# A nanobody against a DUF3293 protein from Massilia

The target is a DUF3293 domain-containing protein from an unclassified Massilia, and the sequence may cover just one domain.

Target sequence: MDTAIPPETVAAYLAADFIVDADPSFVMHIGQRCDAIAALGASCCAFITACNPLGEPADAAINEQRQAAFAQTLTERGLTYRTGAGCDPKEEWPCEPSFLILDLPLAEAKTMGQTLKQNAIVWCGADLVPQLILLR

Starting nanobody (VHH): QVQLVESGGGLVQPRGSLRLSCAASGFSLRSARVSWYRQAPGKEREMVSTIIVSVGYTNYSDSVKGRFTISRDNAKNTVYLHMNSLKPEDTAVYYCNAVKSDLNPWGQGTQVTVSS

Folding the sequences together gives this model.
């Protein structure tokens, strides 16, 4: 698969914990059916961060501002979302604040991730299996 | 043994303050997402505040925003909920929860009672 994203970065995404705030909170993993998603009452969802564009680590305060601006955009578009985090189980990189956006079709999710200059997003359709979607 | 222990609850007068602690043992809260939930009698449990411990990113429910502060002390492997300007409607059992990899432990809860 051709991609501009470094192979080790893709491997890190595939191995990450994608934590979603809910009652109870749950973790999504790429390629594994996640029944907890069904309880959210959405036909599809996307896990997207505004942090660290192009995978380049930024200061935590800058990423906080990016996430706040992103949340405002989601609210203005009338999208329902949950807060969350992408985390490294090996603890080699710090968690990234993220949102799980409900009822966001794949094409719109890809556009949103590209606008935020992200390497990848996670998307889940009706099969409840989160997929890694590379944007570069 | 993976465990979370809440402490610091009690009886307090309106407009008073309390600090709740959530101490973890058997695992590091680094790279965990820690949340405080509360449940009043006859009500559904609700999320109050969250923190991503590794980066200090916080979020608050609208009902507590501006009054409660969540914080961390990595050296003590502990997360705190600083509660100010307490109201009778804040009366509840407060629980902490941590999510890290395949771990999702809950504490046993600590009672907060704000006298009316």
């Amino acid at each position: 698969m051709d991609t501009a994203i470094p192979p080790e970065t893709v491997a890190a995404y595939l191995a990450a914990d994608f934590i979603v705030d809910a009652d109870p909170s749950f973790v999504m993993h790429i390629g594994q059916r996640c029944d907890a998603i069904a309880a959210l009452g959405a036909s599809c969802c996307a896990f997207i961060t505004a942090c660290n564009p192009l995978g380049e680590p930024a200061d935590a305060a800058i990423n906080e501002q990016r996430q706040a601006a992103f949340a405002q955009t989601l609210t203005e578009r009338g999208l329902t979302y949950r807060t969350g985090a992408g985390c490294d189980p090996k603890e080699e990189w710090p968690c990234e604040p993220s949102f799980l956006i409900l009822d966001l079709p794949l094409a719109e999710a890809k556009t949103m991730g590209q606008t935020l200059k992200q390497n990848a997003i996670v998307w889940c359709g009706a099969d409840l299996v989160p997929q890694l979607i590379l944007l570069r | 043994q993976v465990q979370l222990v809440e402490s610091g609850g009690g009886l307090v007068q309106p407009r008073g303050s309390l600090r709740l602690s959530c101490a973890a043992s058997g695992f590091s809260l680094r790279s965990a997402r820690v949340s405080w939930y509360r449940q009043a009698p006859g009500k559904e449990r609700e999320m109050v505040s969250t923190i991503i411990v590794s980066v200090g990113y916080t979020n608050y429910s609208d009902s507590v925003k501006g009054r409660f502060t969540i914080s961390r002390d990595n050296a003590k492997n502990t997360v705190y909920l600083h509660m100010n300007s307490l109201k009778p409607e804040d009366t509840a059992v407060y629980y902490c929860n941590a999510v890290k990899s395949d771990l999702n432990p809950w504490g046993q809860g600590t009672q907060v009672t704000v006298s009316s």

Numbering runs sequentially along each chain, without an antibody scheme. Structures and outcomes alike are computed, by comparing predicted complexes, and none is measured.

The starting nanobody uses all three CDR loops. In CDR1, R30 and S31 rest against target E91, while R33 forms a salt bridge with target D21. CDR2 lies along target A85, P94, C95 and P97. CDR3 reaches target D17, I19 and E91, and framework residues Y37, R45 and M47 meet the target loop from D21 to S25.

Each variant is compared with the parent sequence, the best design at that point. Replacements are always in the binder, and target residues are marked as such.

## CDR2 and the neighbouring loops

Q: T50 only grazes target D21, and S54 hydrogen-bonds to the backbone of target C95. What does T50N+S54D do?

A: It is predicted to bind far better and becomes the parent sequence. N50 hydrogen-bonds to target D21, while D54 keeps the backbone bond and also packs against target C95. Both slightly longer polar side chains seem to reach their partners well, though the credit cannot be divided.

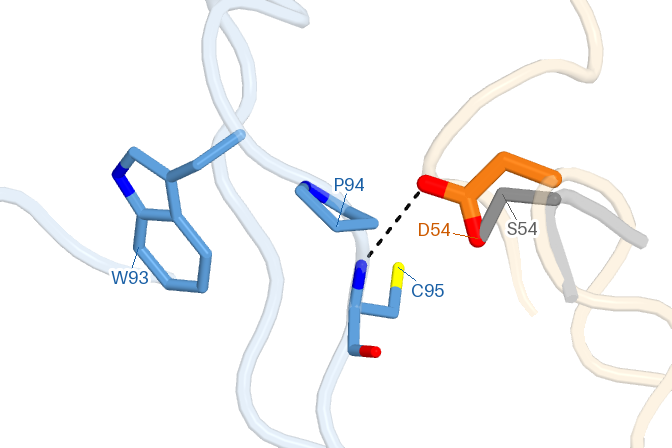
S54D beside target W93, P94 and C95, with the old side chain gray, the new one orange and target residues blue. Throughout, dashed lines are the polar contacts of just the one model drawn; the discussion ignores those that don't recur across predictions.

Q: Y57 lies against target E64 and P97, and S101 bonds to target D17 through both backbone and side chain. How does Y57L+S101G fare?

A: It comes out far behind in the prediction and is dropped. L57 retains only target P97, and G101 only the backbone bond. Lost contact or glycine's extra flexibility could be responsible, but neither replacement is isolated.

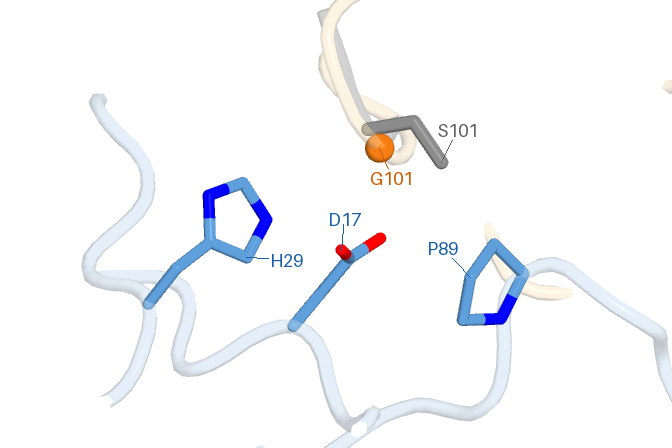
S101G with target D17, H29 and P89.

Q: D54 touches target C95 and bonds to its backbone. What follows from D54Y?

A: The variant is predicted to destabilize the complex greatly, so D54 stays. The ring lies against target W93, P94 and C95, but the backbone bond disappears, as does the bond from N50 to target D21. Broader packing apparently cannot substitute for a short polar side chain here.

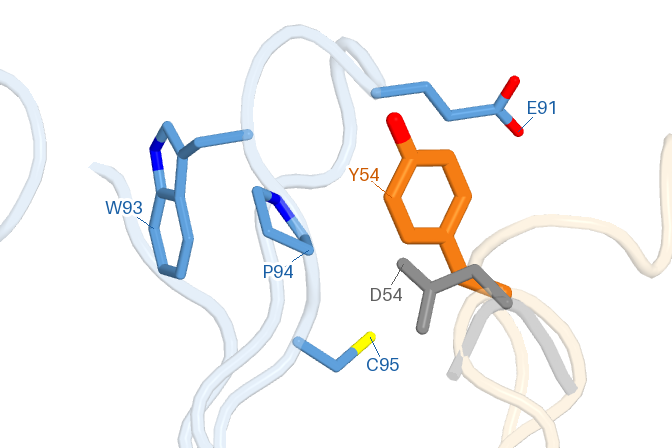
D54Y with target E91, W93, P94 and C95.

Q: V55 makes only glancing contact with target A60, P94 and C95. What about V55L?

A: It is predicted to impair binding and is not kept. L55 packs against target C95 and P97, but across the interface Y37 loses its contacts with target A22 and D23. The longer side chain may nudge the whole binder out of place.

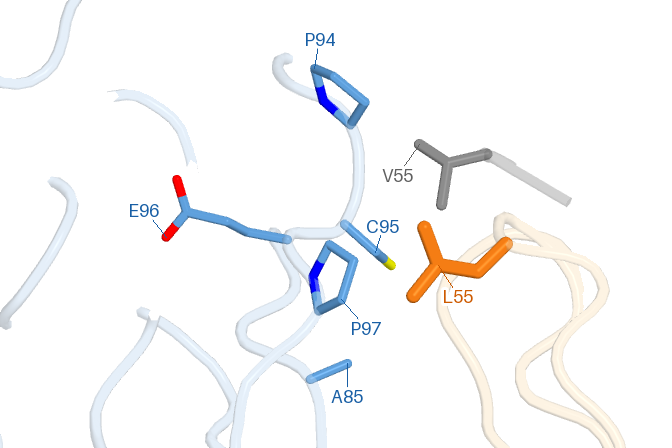
V55L with target A85, P94, C95, E96 and P97.

Q: Y57 still rests on target E64 and P97. How does Y57T compare?

A: Predicted binding is about the same, and the parent sequence stands. T57 keeps the contact with target P97, so the ring seems dispensable in this pose. S101 also loses its side-chain bond to target D17, suggesting that this loss alone does not explain the result of Y57L+S101G.

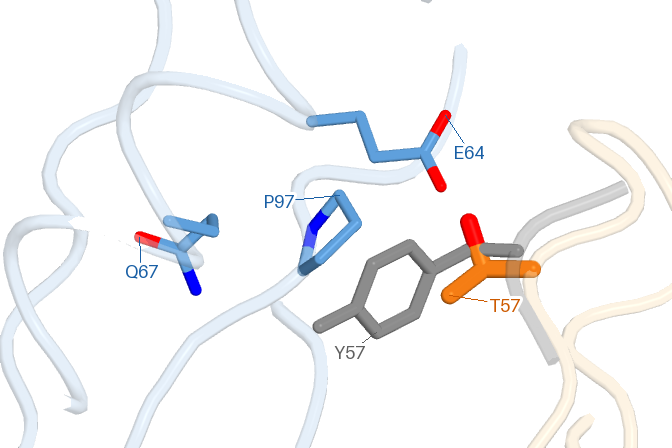
Y57T with target E64, Q67 and P97.

Q: R30 leans on target E91, and I52 on target A85, C95 and P97. What is the effect of R30Y+I52V?

A: The pair comes out behind in the prediction and is set aside. Y30 still touches target E91 but offers it no positive charge, and the shorter V52 no longer reaches target P97. Either could account for the decline.

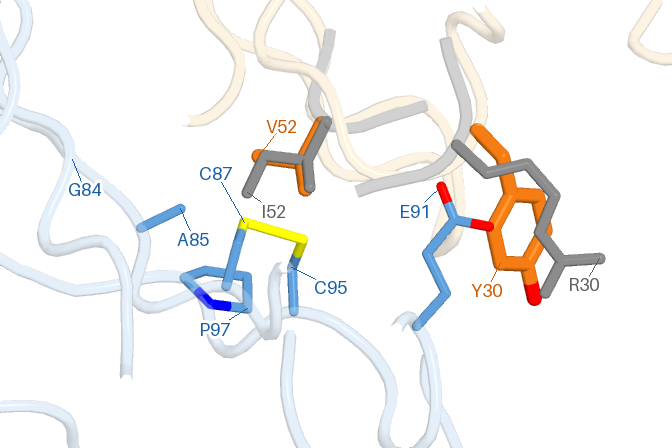
R30Y+I52V with target G84, A85, C87, E91, C95 and P97.

## Around target D17 and D21

Q: S101 makes backbone and side-chain hydrogen bonds to target D17. What happens with S101H?

A: This variant is predicted to stabilize the complex and becomes the parent sequence. H101 preserves both bonds and adds packing against target D17 and P89. Histidine probably suits this pose because it supplies a flat surface while remaining a hydrogen-bond donor.

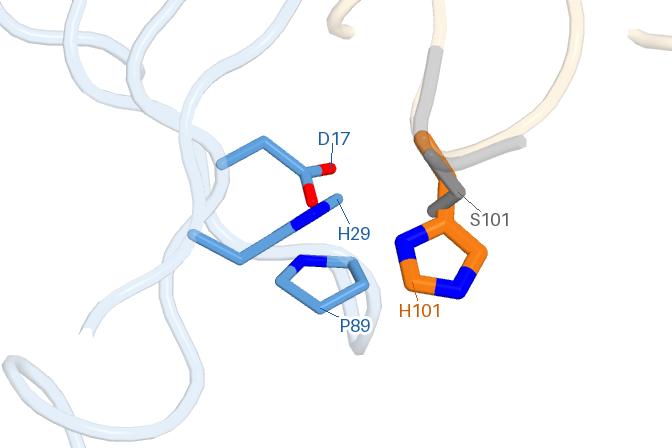
S101H with target D17, H29 and P89.

Q: N50 hydrogen-bonds to target D21. Where does N50S land?

A: It is predicted to bind worse, so N50 remains. S50 hardly reaches target D21, and the bond is lost. Serine is polar too, but appears too short for this gap.

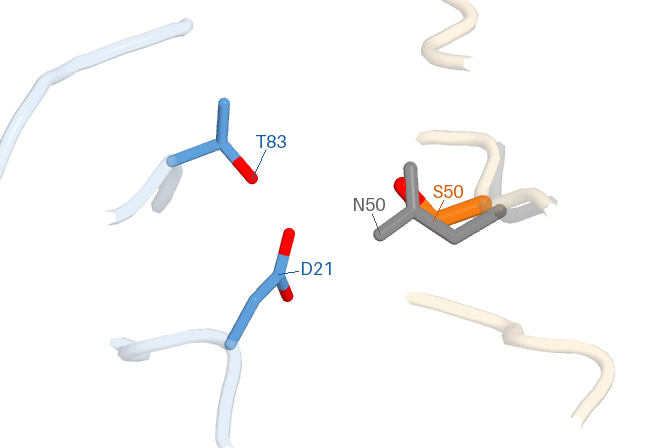
N50S with target D21 and T83.

Q: R30 now forms a salt bridge with target E91, while H101 bonds to target D17 and packs against it and target P89. What does R30I+H101S do?

A: The prediction puts it behind, and neither replacement is kept. I30 touches target E91 without the salt bridge, and S101 keeps the hydrogen bonds without the packing. Both losses are plausible causes.

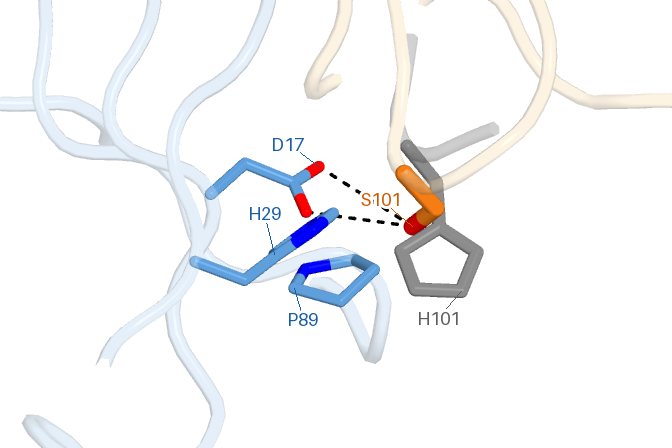
H101S with target D17, H29 and P89.

Q: R33 packs against target I19 and forms a salt bridge with target D21. How does R33G fare?

A: It is predicted to improve binding and becomes the parent sequence. G33 scarcely touches target I19, and the binder shifts its pose. S28 and S31 gain hydrogen bonds to target E91, while Y37 gives up its bonds to target A22 and S25. The bulky arginine may have prevented a better overall fit, a cost that its salt bridge did not repay.

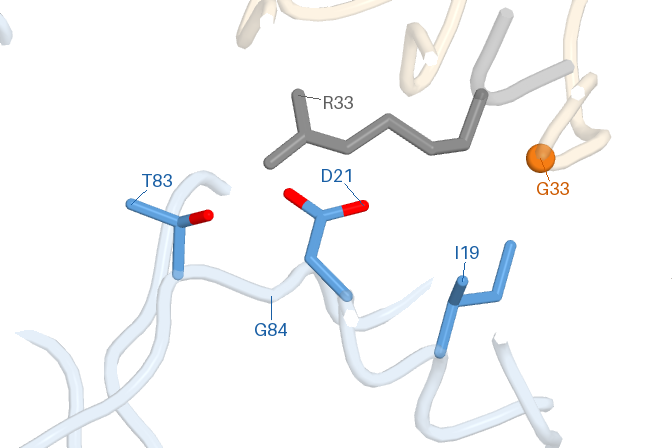
R33G with target I19, D21, T83 and G84.

## The target loop from C87 to C95

Q: In the shifted pose, R30 packs against target E91, bonds to its backbone and forms a salt bridge with it. What comes of R30M?

A: The variant is predicted to bind worse and is dropped. M30 keeps only the packing, and S31 loses its backbone bond to target E91. Methionine mimics arginine's flexible stem, so the missing charged tip is the likely cause.

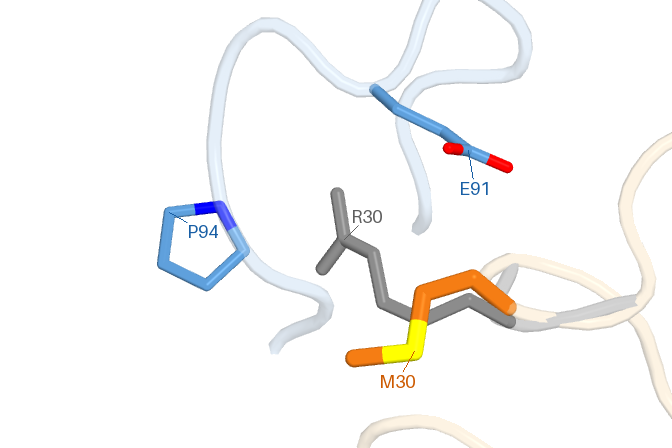
R30M with target E91 and P94.

Q: With R30 making those same contacts with target E91, what about the branched side chain of R30L?

A: It comes out behind in the prediction, leaving R30 in place. L30 also packs without a salt bridge or hydrogen bond. Two different hydrophobic shapes give the same result, which points to a need for charge and hydrogen bonding.

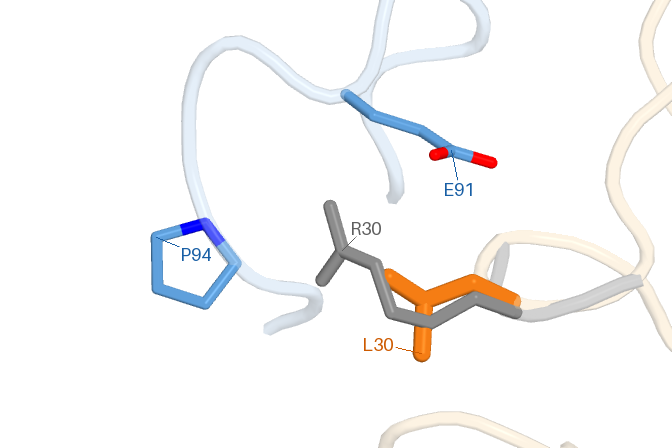
R30L with target E91 and P94.

Q: D54 still packs against target C95 and bonds to its backbone. How does D54L compare?

A: Predicted binding is far worse, and D54 is retained. L54 touches target P94 and C95 but cannot make the side-chain hydrogen bond, and R30 and S31 lose some of their hold on target E91. Leucine resembles aspartate in shape, so together with D54Y this suggests that the short polar group matters.

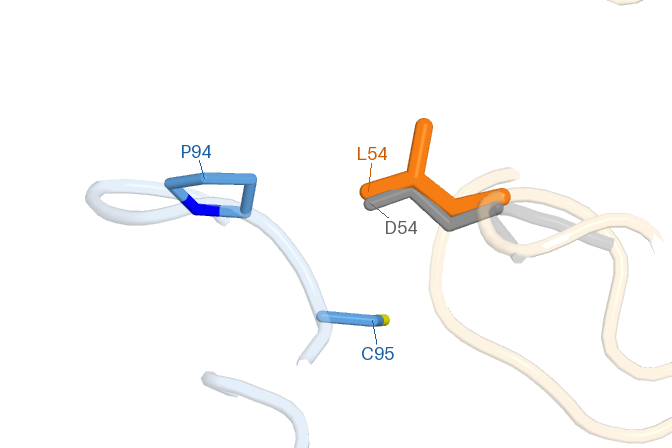
D54L with target P94 and C95.

## Target residues D17 to S25 and the loop opposite CDR1

Q: Since the shift, N50 only brushes target D21, A22 and S25. What does N50V do?

A: It is predicted to destabilize the complex and is not carried forward. V50 packs against target D21, while R30 loses its salt bridge and hydrogen bond to target E91. A nonpolar group beside an aspartate may be unfavorable, though the local contacts do not explain the distant losses.

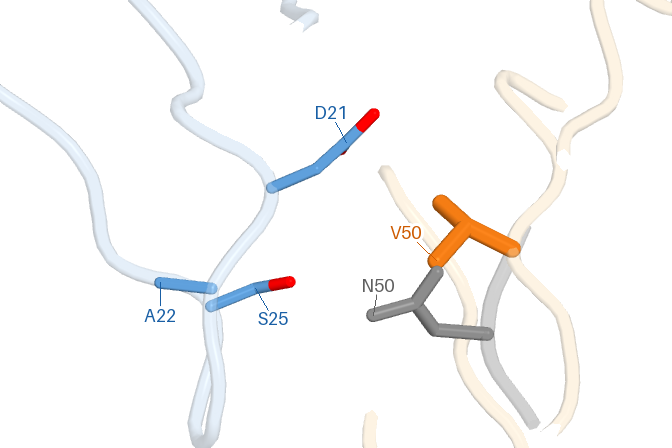
N50V with target D21, A22 and S25.

Q: R30 and S31 both pack against and hydrogen-bond to target E91, with R30 adding its salt bridge. What follows from R30S+S31P?

A: The pair falls far behind in the prediction and is discarded. S30 hardly reaches target E91. P31 packs against target C87, E91 and C95, but proline has neither a backbone NH nor a hydroxyl to donate a hydrogen bond. S28 and D54 also lose bonds, so the polar network probably unravels, with each replacement's share unknown.

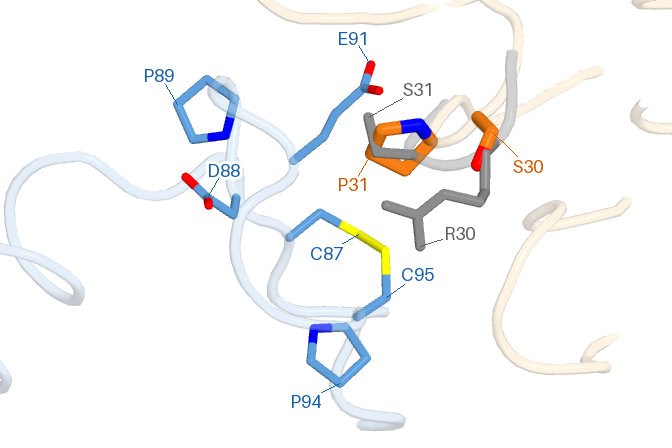
R30S+S31P with target C87, D88, P89, E91, P94 and C95.

Q: A32 makes only faint contact with target I19. What is the effect of A32L?

A: It is predicted to impair binding severely, so A32 stays. L32 gets no more contact with target I19, while neighbouring S31 loses its backbone bond to target E91. The contacts explain little, but the added bulk may distort CDR1.

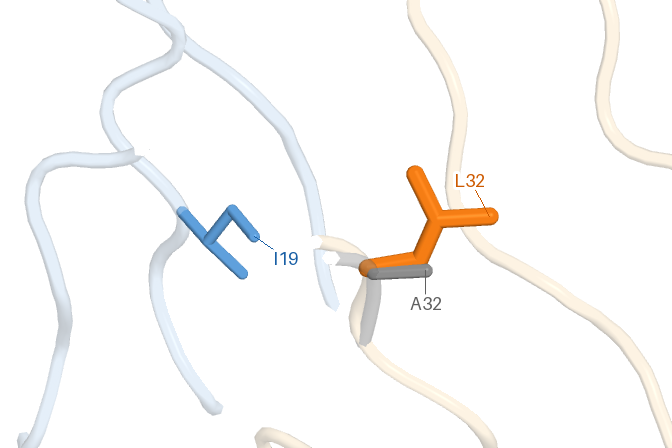
A32L with target I19.

Q: H101 now bonds to target D17 through its backbone and rests on target P89. How does H101S fare in this pose?

A: The prediction is essentially unchanged, and the parent sequence keeps H101. S101 gives up the contact with target P89 but adds a side-chain bond to target D17, apparently an even trade. Histidine's earlier advantage thus seems to depend on the pose.

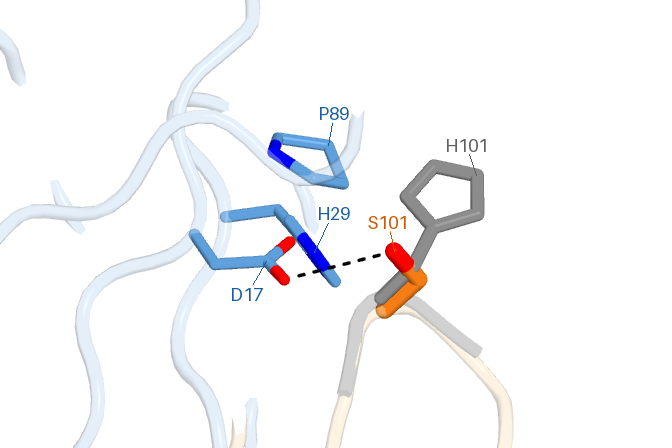
H101S with target D17, H29 and P89.

## The resulting interface

The best design carries R33G+T50N+S54D+S101H. It is predicted to bind far better than the start, with a confidently modelled interface.

Its sequence: QVQLVESGGGLVQPRGSLRLSCAASGFSLRSAGVSWYRQAPGKEREMVSNIIVDVGYTNYSDSVKGRFTISRDNAKNTVYLHMNSLKPEDTAVYYCNAVKHDLNPWGQGTQVTVSS

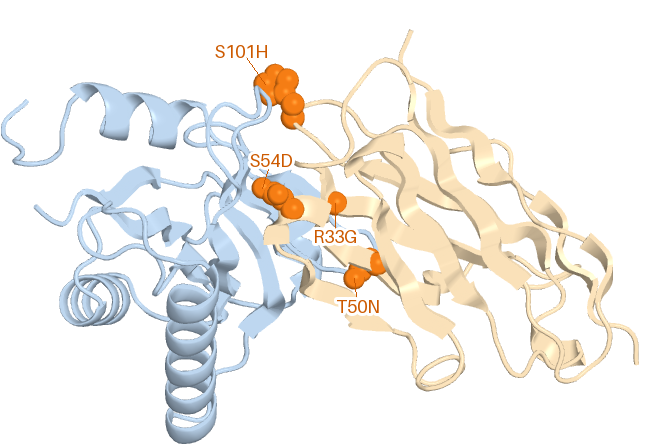
The whole final complex, with the target pale blue, the binder pale orange and side chains that differ from the start as orange spheres.

## What this target wants from a binder

The predictions favor a polar network around target E91, formed by S28, R30, S31 and K100. Arginine at binder position 30 does better than methionine or leucine. At position 54 they favor a short polar side chain, here aspartate, that bonds to the backbone of target C95.

Beside these anchors, I52 and V55 provide hydrophobic packing around target A85, with V55 and Y57 covering target P97. Threonine matches Y57, though only the earlier pose tests this. Y37 and M47 meet target D23, N59 bonds to target D21, and V99 rests on target S25 and V27. Position 101 bonds to target D17 through its backbone and accepts histidine or serine.

The predictions also favor glycine over arginine at 33, asparagine over serine or valine at 50, and compact residues at 32 and 55. They argue against enlarging those last two positions to leucine, and against trading the polar groups at 30 and 54 for hydrophobic contact.